A lone arginine on a strand stood out from an otherwise largely helical patch of the target, an ATP-binding protein from Ramlibacter. The binder was a nanobody (VHH), numbered sequentially along its chain. All structures and outcomes described here were computed, and none was measured.

Target sequence: MQDLEFSLPATLADVAQATQRVRDWLPAWLDTGERDAVELALAEALTNIVEHGYAGLLPQDIRVRLVDRPGALEVDVWDRGHPIPLRRLEEADDTTFQFDPTDLEALPEGGMGLALIKAAFQEVRYRRRQGVNRLHLVRRM

Starting nanobody: EVQLVESGGGLVQTGDSLRLSCAASGSISPDYVAAWFRQAPGKQRELVARVFPNGSTGYADFAKVRFTISRDTAKQTVYLQMSSLRPEDTAVYYCAVISDRKLYWGQGTQVTVSS

The predicted pose of the binder on its target:
Amino acid sequence: MQDLEFSLPATLADVAQATQRVRDWLPAWLDTGERDAVELALAEALTNIVEHGYAGLLPQDIRVRLVDRPGALEVDVWDRGHPIPLRRLEEADDTTFQFDPTDLEALPEGGMGLALIKAAFQEVRYRRRQGVNRLHLVRRM
Amino acid sequence: EVQLVESGGGLVQTGDSLRLSCAASGSISPDYVAAWFRQAPGKQRELVARVFPNGSTGYADFAKVRFTISRDTAKQTVYLQMSSLRPEDTAVYYCAVISDRKLYWGQGTQVTVSS
Repeated sequence: MQDLEFSLPATLADVAQATQRVRDWLPAWLDTGERDAVELALAEALTNIVEHGYAGLLPQDIRVRLVDRPGALEVDVWDRGHPIPLRRLEEADDTTFQFDPTDLEALPEGGMGLALIKAAFQEVRYRRRQGVNRLHLVRRM
Repeated sequence: EVQLVESGGGLVQTGDSLRLSCAASGSISPDYVAAWFRQAPGKQRELVARVFPNGSTGYADFAKVRFTISRDTAKQTVYLQMSSLRPEDTAVYYCAVISDRKLYWGQGTQVTVSS
């Protein structure tokens, strides 16, 4: 299976189209309930970027990549909006932060999409470097 | 296997209220995420509201003022209180739960709002 990689404008209409495109690509080892969980989590992640990441900014494209590798699905989302407002992201150009996937109460109010992502993915990693935010997600078999 | 059963739908008039219920059968993790979606004829299914394990909620713009999601964890039941209903709220309403990284759907309950 070839990787899926694309960019989308930061609009809610394009988020809807992007999540459908991802769902159609998802590998066969995910059953229906697992595919639905991944799709919903990505829709919430992308919606958060559109509604909160680019609040007060000129929107820029969001880049998405999915990789089906042995034993895991990997997902990357890149944007240039405001970073997720976590305690560990107080300083710009900071190091990589690891989210605790079990600590849903640590999420800021504007980070509701991340809580849903944590419900669907075993590994969630977020970092900001040179003005680019990267969200990296892993779902294991 | 988890099964979700919605109830509380029906035919009502503009301005009425309805309370939808969604009861889960089977064992689900107490830290589940729950949501309500709706689908009008010929349209895509859209998120209405969601509630997370810590009690925080999120709503679509059309629902923020008029609808309230809640749950009773002991009964494994999720609710959607709908007020000031309008004809455009006419749709099949679906309950959804994420538990143990799987998403489960109910069969849906019809809500029809007459003018």

Each trial was built on, and compared with, the best design so far, called the reference. The first reference was the starting nanobody, which could not be placed on the target with confidence.

## Trial 1: T57N and R101I

T57N in CDR2 and R101I in CDR3 yielded a binder predicted to be looser than the reference. The first mutation exchanged a hydroxyl side chain for an amide, and the second replaced a positive charge with a branched hydrocarbon. Neither design had a reliable pose, so no contact could explain the difference.

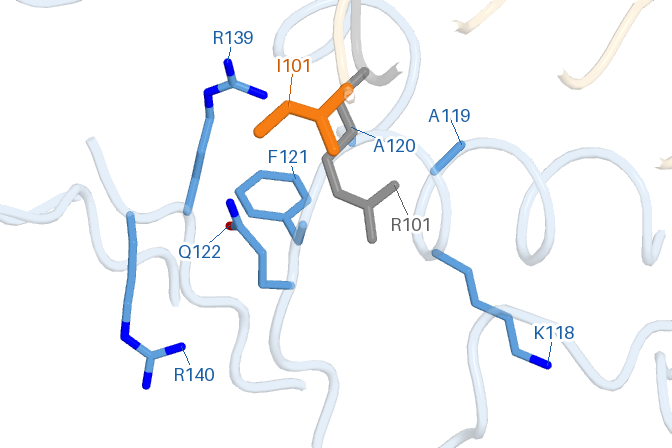
R101I near target K118 to Q122, R139 and R140, with the old side chain in gray, the new one in orange and target residues in blue. These views use one predicted model apiece and draw its polar contacts as dashes; the text counts only contacts that most of the models share.

## Trial 2: F52H and L103R

With F52H in CDR2 and L103R in CDR3, predicted binding went down. Both mutations put polar groups in place of hydrophobic side chains, which may have left less surface to bury. The nanobody's position remained uncertain, however, so this could not be checked against contacts.

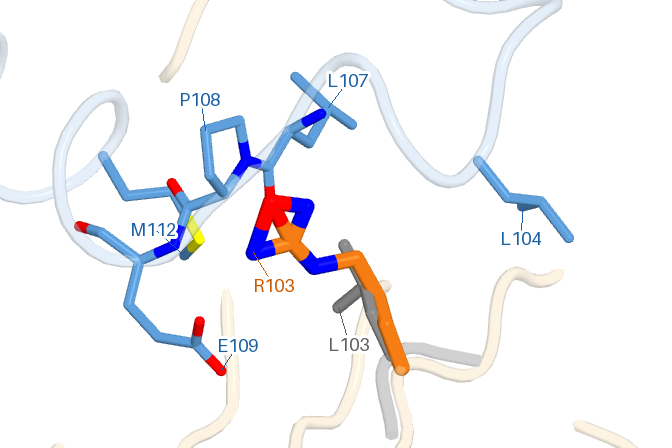
L103R near target L104, L107, P108, E109 and M112, with the old binder laid onto the new pose.

## Trial 3: I98H and R101K

After I98H and R101K, both in CDR3, the modelled interface was plausibly less stable. Lysine kept the charge at position 101, while histidine made position 98 more polar. No dependable binding mode emerged to show which change mattered.

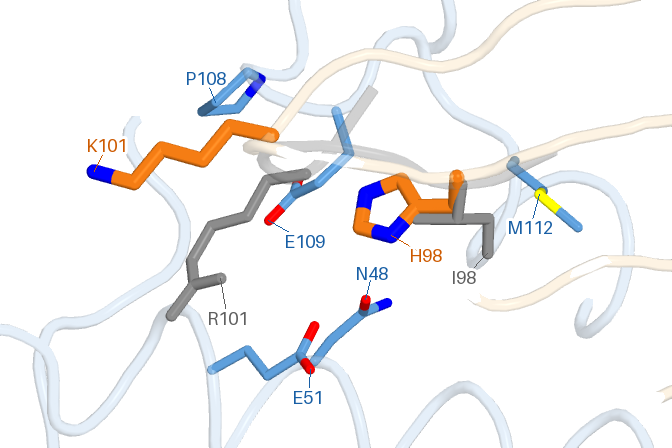
R101K and I98H near target N48, E51, P108, E109 and M112, with the old binder laid onto the new pose.

## Trial 4: V33W and S56V

Under V33W in CDR1 and S56V in CDR2, predicted binding was impaired. Both mutations added hydrophobic bulk, tryptophan a great deal of it. Such bulk generally helps only where the target has room to receive it, and the model found no convincing fit.

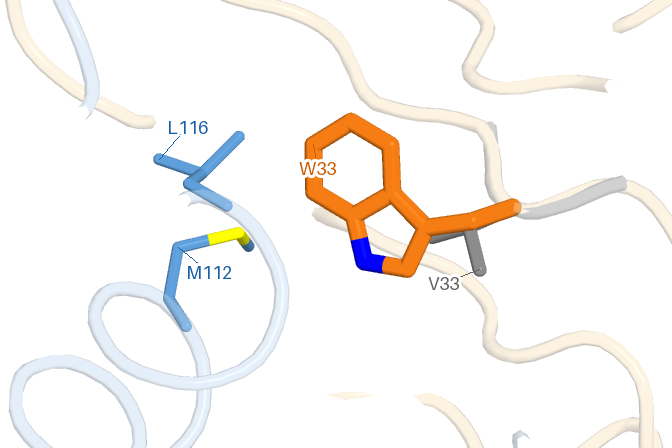
V33W near target M112 and L116, with the old binder laid onto the new pose.

## Trial 5: F52K and R101N

In terms of predicted binding, F52K with R101N was a step backward from the reference. Together they removed an aromatic ring and shifted a positive charge from CDR3 to CDR2. The pose was still unresolved, leaving the decline unexplained.

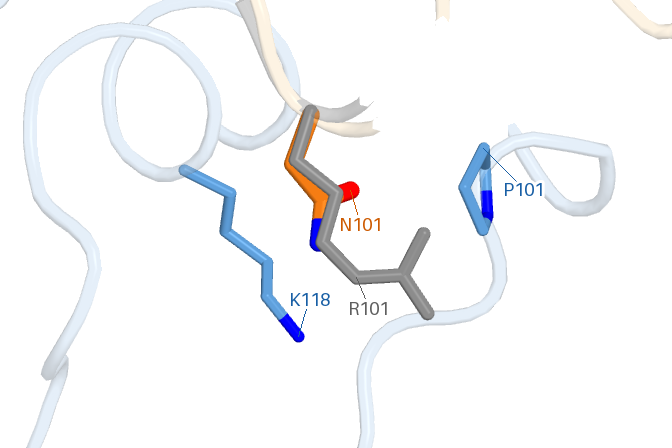
R101N near target P101 and K118, with the old binder laid onto the new pose.

## Trial 6: I98Y and K102N

For I98Y and K102N, computed affinity declined from the reference. CDR3 gained an aromatic ring and lost a positive charge, but no trustworthy contacts were available to interpret either change.

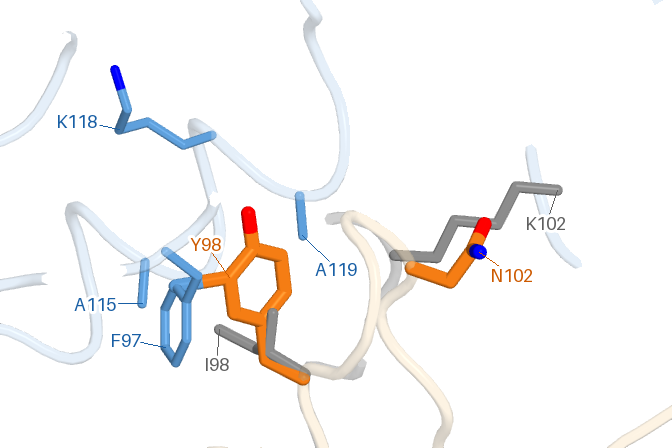
I98Y and K102N near target F97, A115, K118 and A119, with the old binder laid onto the new pose.

## Trial 7: N54Y and R101E

N54Y and R101E yielded a looser binder in the predictions. A small amide in CDR2 became a large ring, and the charge at position 101 in CDR3 was reversed. Like the earlier substitutions at 101, this one left the nanobody without a settled position.

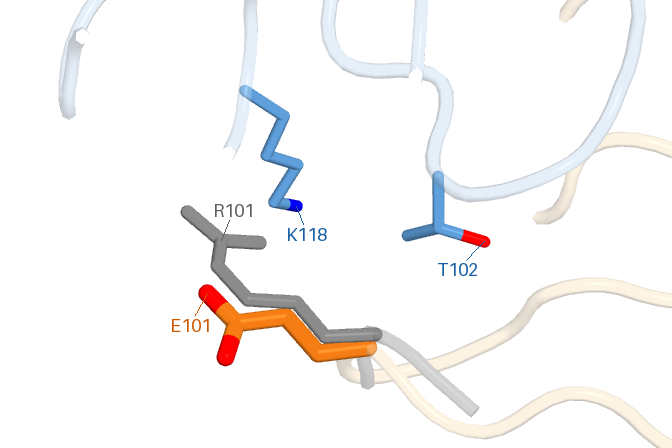
R101E near target T102 and K118, with the old binder laid onto the new pose.

## Trial 8: D100N and K102V

With D100N and K102V, expected binding went down. The pair removed one negative and one positive charge from CDR3, leaving the net charge unchanged. The pose remained doubtful, and the starting nanobody stayed the reference.

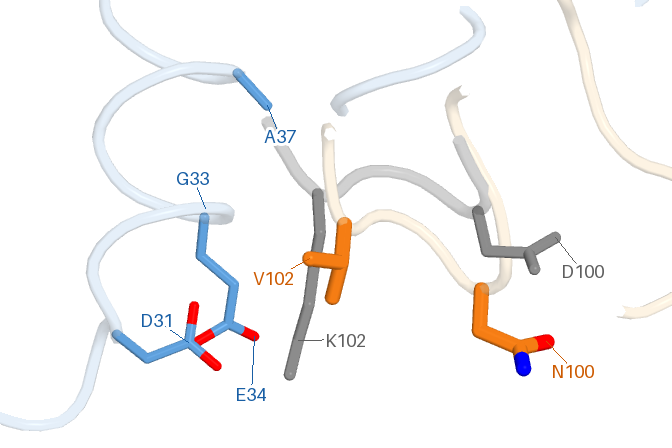
K102V and D100N near target D31, G33, E34 and A37.

## Trial 9: R50K and L103M

After R50K in CDR2 and L103M in CDR3, the modelled interface was plausibly far more stable. A confident pose appeared for the first time. Binder K50 formed a salt bridge with target E44. Binder M103 lay against target G33, D36, A37 and L40, and its backbone formed a hydrogen bond with the backbone of G33.

Methionine is unbranched and more flexible than leucine, which may have let it follow the shallow helical surface around the glycine and alanine. Because the mutations came together, neither could be credited alone. Both were carried into the new reference.

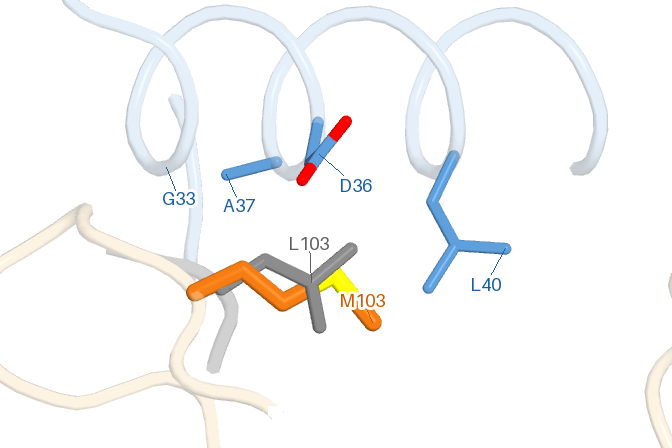
L103M beside target G33, D36, A37 and L40.

## Trial 10: F52W and N54D

Under F52W and N54D, both in CDR2, predicted binding was severely impaired. In the reference, binder F52 rested on target M112, A115 and L116, and binder N54 touched target L104. The variant had no reliable pose. Tryptophan may have been too large for the space, or aspartate may have brought a charge too close to the leucine. Both mutations were discarded.

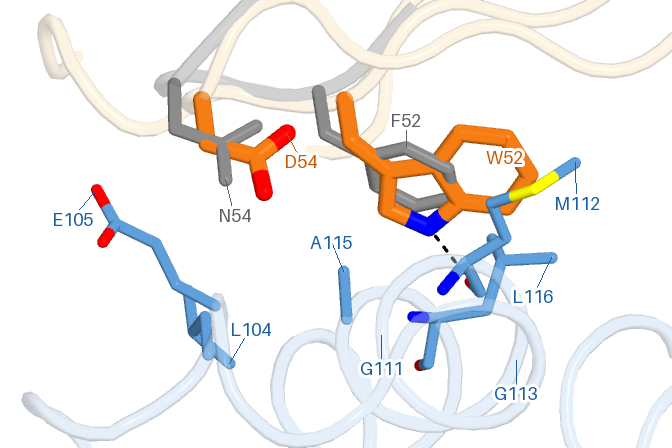
F52W and N54D near target L104, M112, A115 and L116.

## Trial 11: T57I and M103H

In terms of predicted binding, T57I with M103H was a long step backward, and the pose became uncertain. Binder T57 had only grazed target M112, whereas M103 had supplied both packing and the backbone hydrogen bond to target G33. The histidine was therefore the likelier cause, since a rigid, polar ring would poorly imitate methionine against target A37 and L40. The reference was retained.

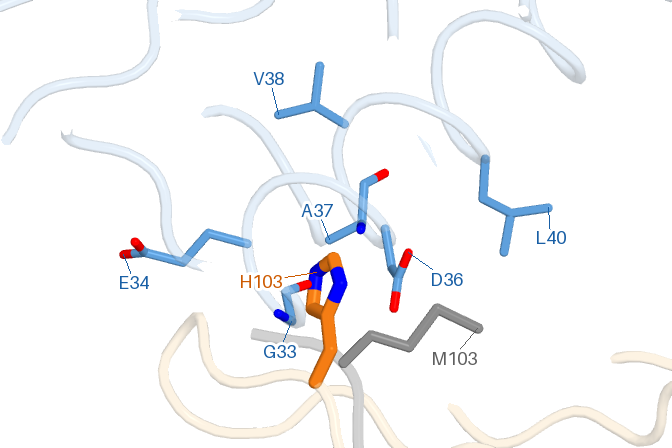
M103H near target G33, D36, A37 and L40, with the variant laid onto the earlier design's pose.

## Trial 12: R101H and M103S

For R101H and M103S, computed affinity fell far below the reference. Binder R101 had contacted target A120 and Q122, with a backbone hydrogen bond to the target's strand arginine, R139. That bond did not directly involve the side chain being replaced. Serine at 103, by contrast, was probably too short and polar to cover target L40 as methionine had. The pose was lost, and neither mutation was kept.

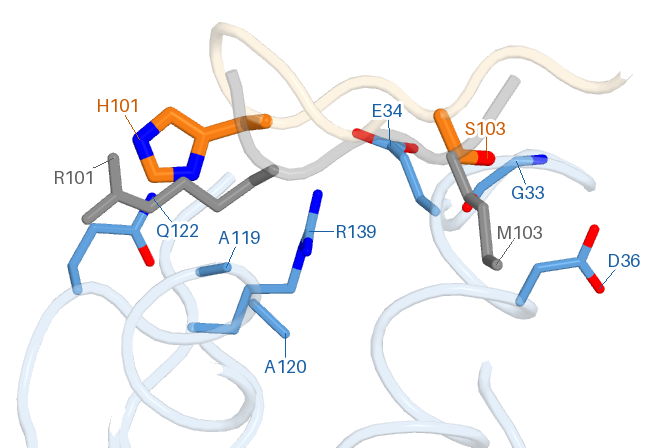
R101H and M103S near target G33, D36, A120, Q122 and R139, with the variant laid onto the earlier design's pose.

## Trial 13: P53V and M103N

P53V and M103N yielded a binder predicted to be much looser, again without a dependable pose. Binder P53 had sat against target L104, and its ring may also have helped shape CDR2. Asparagine at 103 offered a short amide where methionine had provided nonpolar packing. Either loss could have mattered, although the result resembled those of the other polar replacements for M103. The reference did not change.

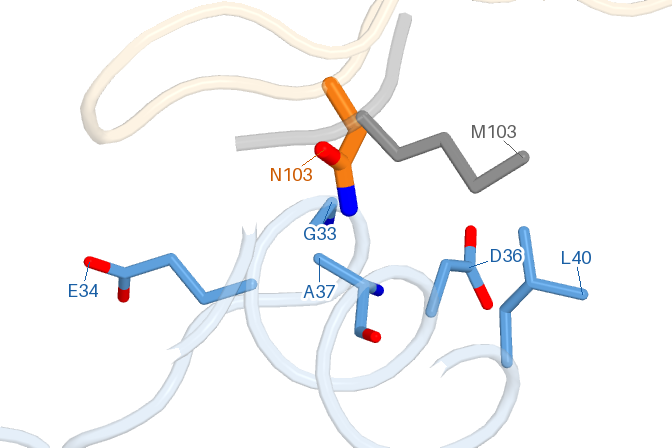
M103N near target G33, D36, A37 and L40, with the variant laid onto the earlier design's pose.

## Trial 14: K50R and F52D

With K50R and F52D, predicted binding went up. The restored arginine at binder position 50 packed against target L116, and the salt bridge to target E44 disappeared. Binder D52 touched only target A115, where phenylalanine had also reached M112 and L116. Binder M103 no longer packed against target G33 but kept its backbone hydrogen bond.

These contacts did not readily explain the gain, although arginine may have covered part of the surface that the ring vacated. The result did show that neither the E44 salt bridge nor an aromatic residue at 52 was essential in the model, and it pointed to M103 as the likelier source of the gain in trial 9. This variant became the reference.

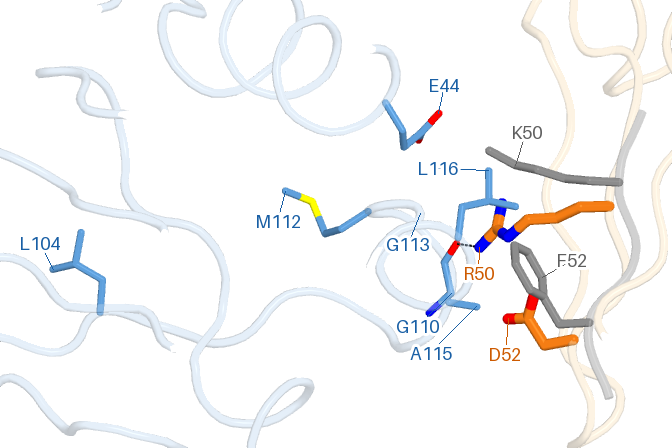
K50R and F52D near target E44, M112, A115 and L116.

## Trial 15: V33I and R101G

After V33I and R101G, the modelled interface was plausibly more stable. Binder V33 had only brushed target A115, L116 and A119, whereas the slightly longer isoleucine packed against A115 and L116. Binder G101 gave up the arginine's contact with target Q122 but kept the backbone hydrogen bond to target R139. Elsewhere, binder I98 lost its contact with target A119.

The added methyl group may have filled a small gap, and glycine may have eased the CDR3 turn or removed a positive charge near R139. Their contributions were not separated, and both mutations entered the reference.

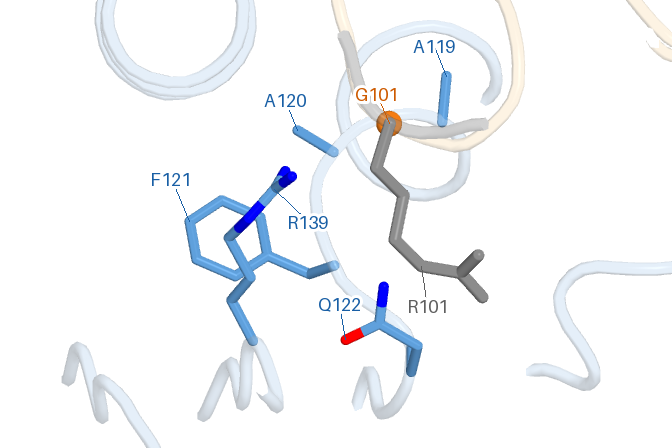
R101G beside target A119, A120, F121, Q122 and R139.

## Trial 16: T57W and M103Y

Under T57W and M103Y, predicted binding was greatly impaired, and the pose was no longer reliable. Binder T57 had made no consistent contact with the target, while M103 had remained against target D36, A37 and L40. A broad, rigid tyrosine might have lifted CDR3 off this helix and disrupted the backbone bond to target G33. A penalty from the tryptophan could not be excluded, and neither mutation was adopted.

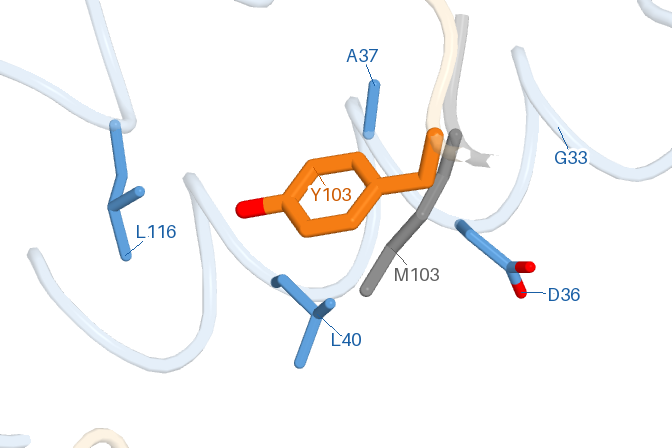
M103Y near target G33, D36, A37, L40 and L116, with the variant laid onto the earlier design's pose.

## The best design and the target's preferences

The best design came from trial 15. It differed from the start by V33I, F52D, R101G and L103M, had a confidently modelled interface and was predicted to bind far better.

Final nanobody: EVQLVESGGGLVQTGDSLRLSCAASGSISPDYIAAWFRQAPGKQRELVARVDPNGSTGYADFAKVRFTISRDTAKQTVYLQMSSLRPEDTAVYYCAVISDGKMYWGQGTQVTVSS

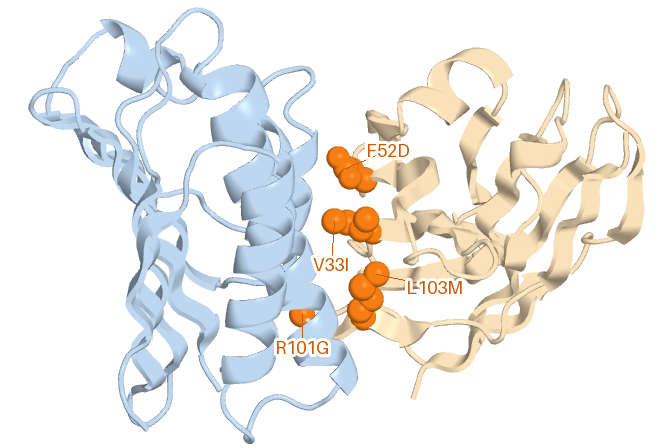
The whole final complex, with the target in pale blue, the binder in pale orange and side chains that differ from the start as orange spheres.

The predictions favored a flexible, unbranched, nonpolar side chain at binder position 103, lying across target D36, A37 and L40 with its backbone bonded to target G33. Around this methionine, binder K102 formed a salt bridge with target D31 and touched G33 and E34. Two framework residues also contributed, with F37 packing against target L40 and W105 forming a hydrogen bond to target D36.

At target A115 and L116, the predictions favored a moderately sized aliphatic residue at binder position 33, alongside arginine at 50 and a small aspartate at 52. Binder N54 contacted target L104. At binder position 101, the bond to target R139 required only backbone, and glycine sufficed.

The predictions argued most strongly against short polar residues or rings at 103, since every variant carrying histidine, serine, asparagine or tyrosine there lost the pose. They also disfavored W52 combined with D54. Each of these changes was tested with a partner mutation, so the preferences of individual positions remained inferences.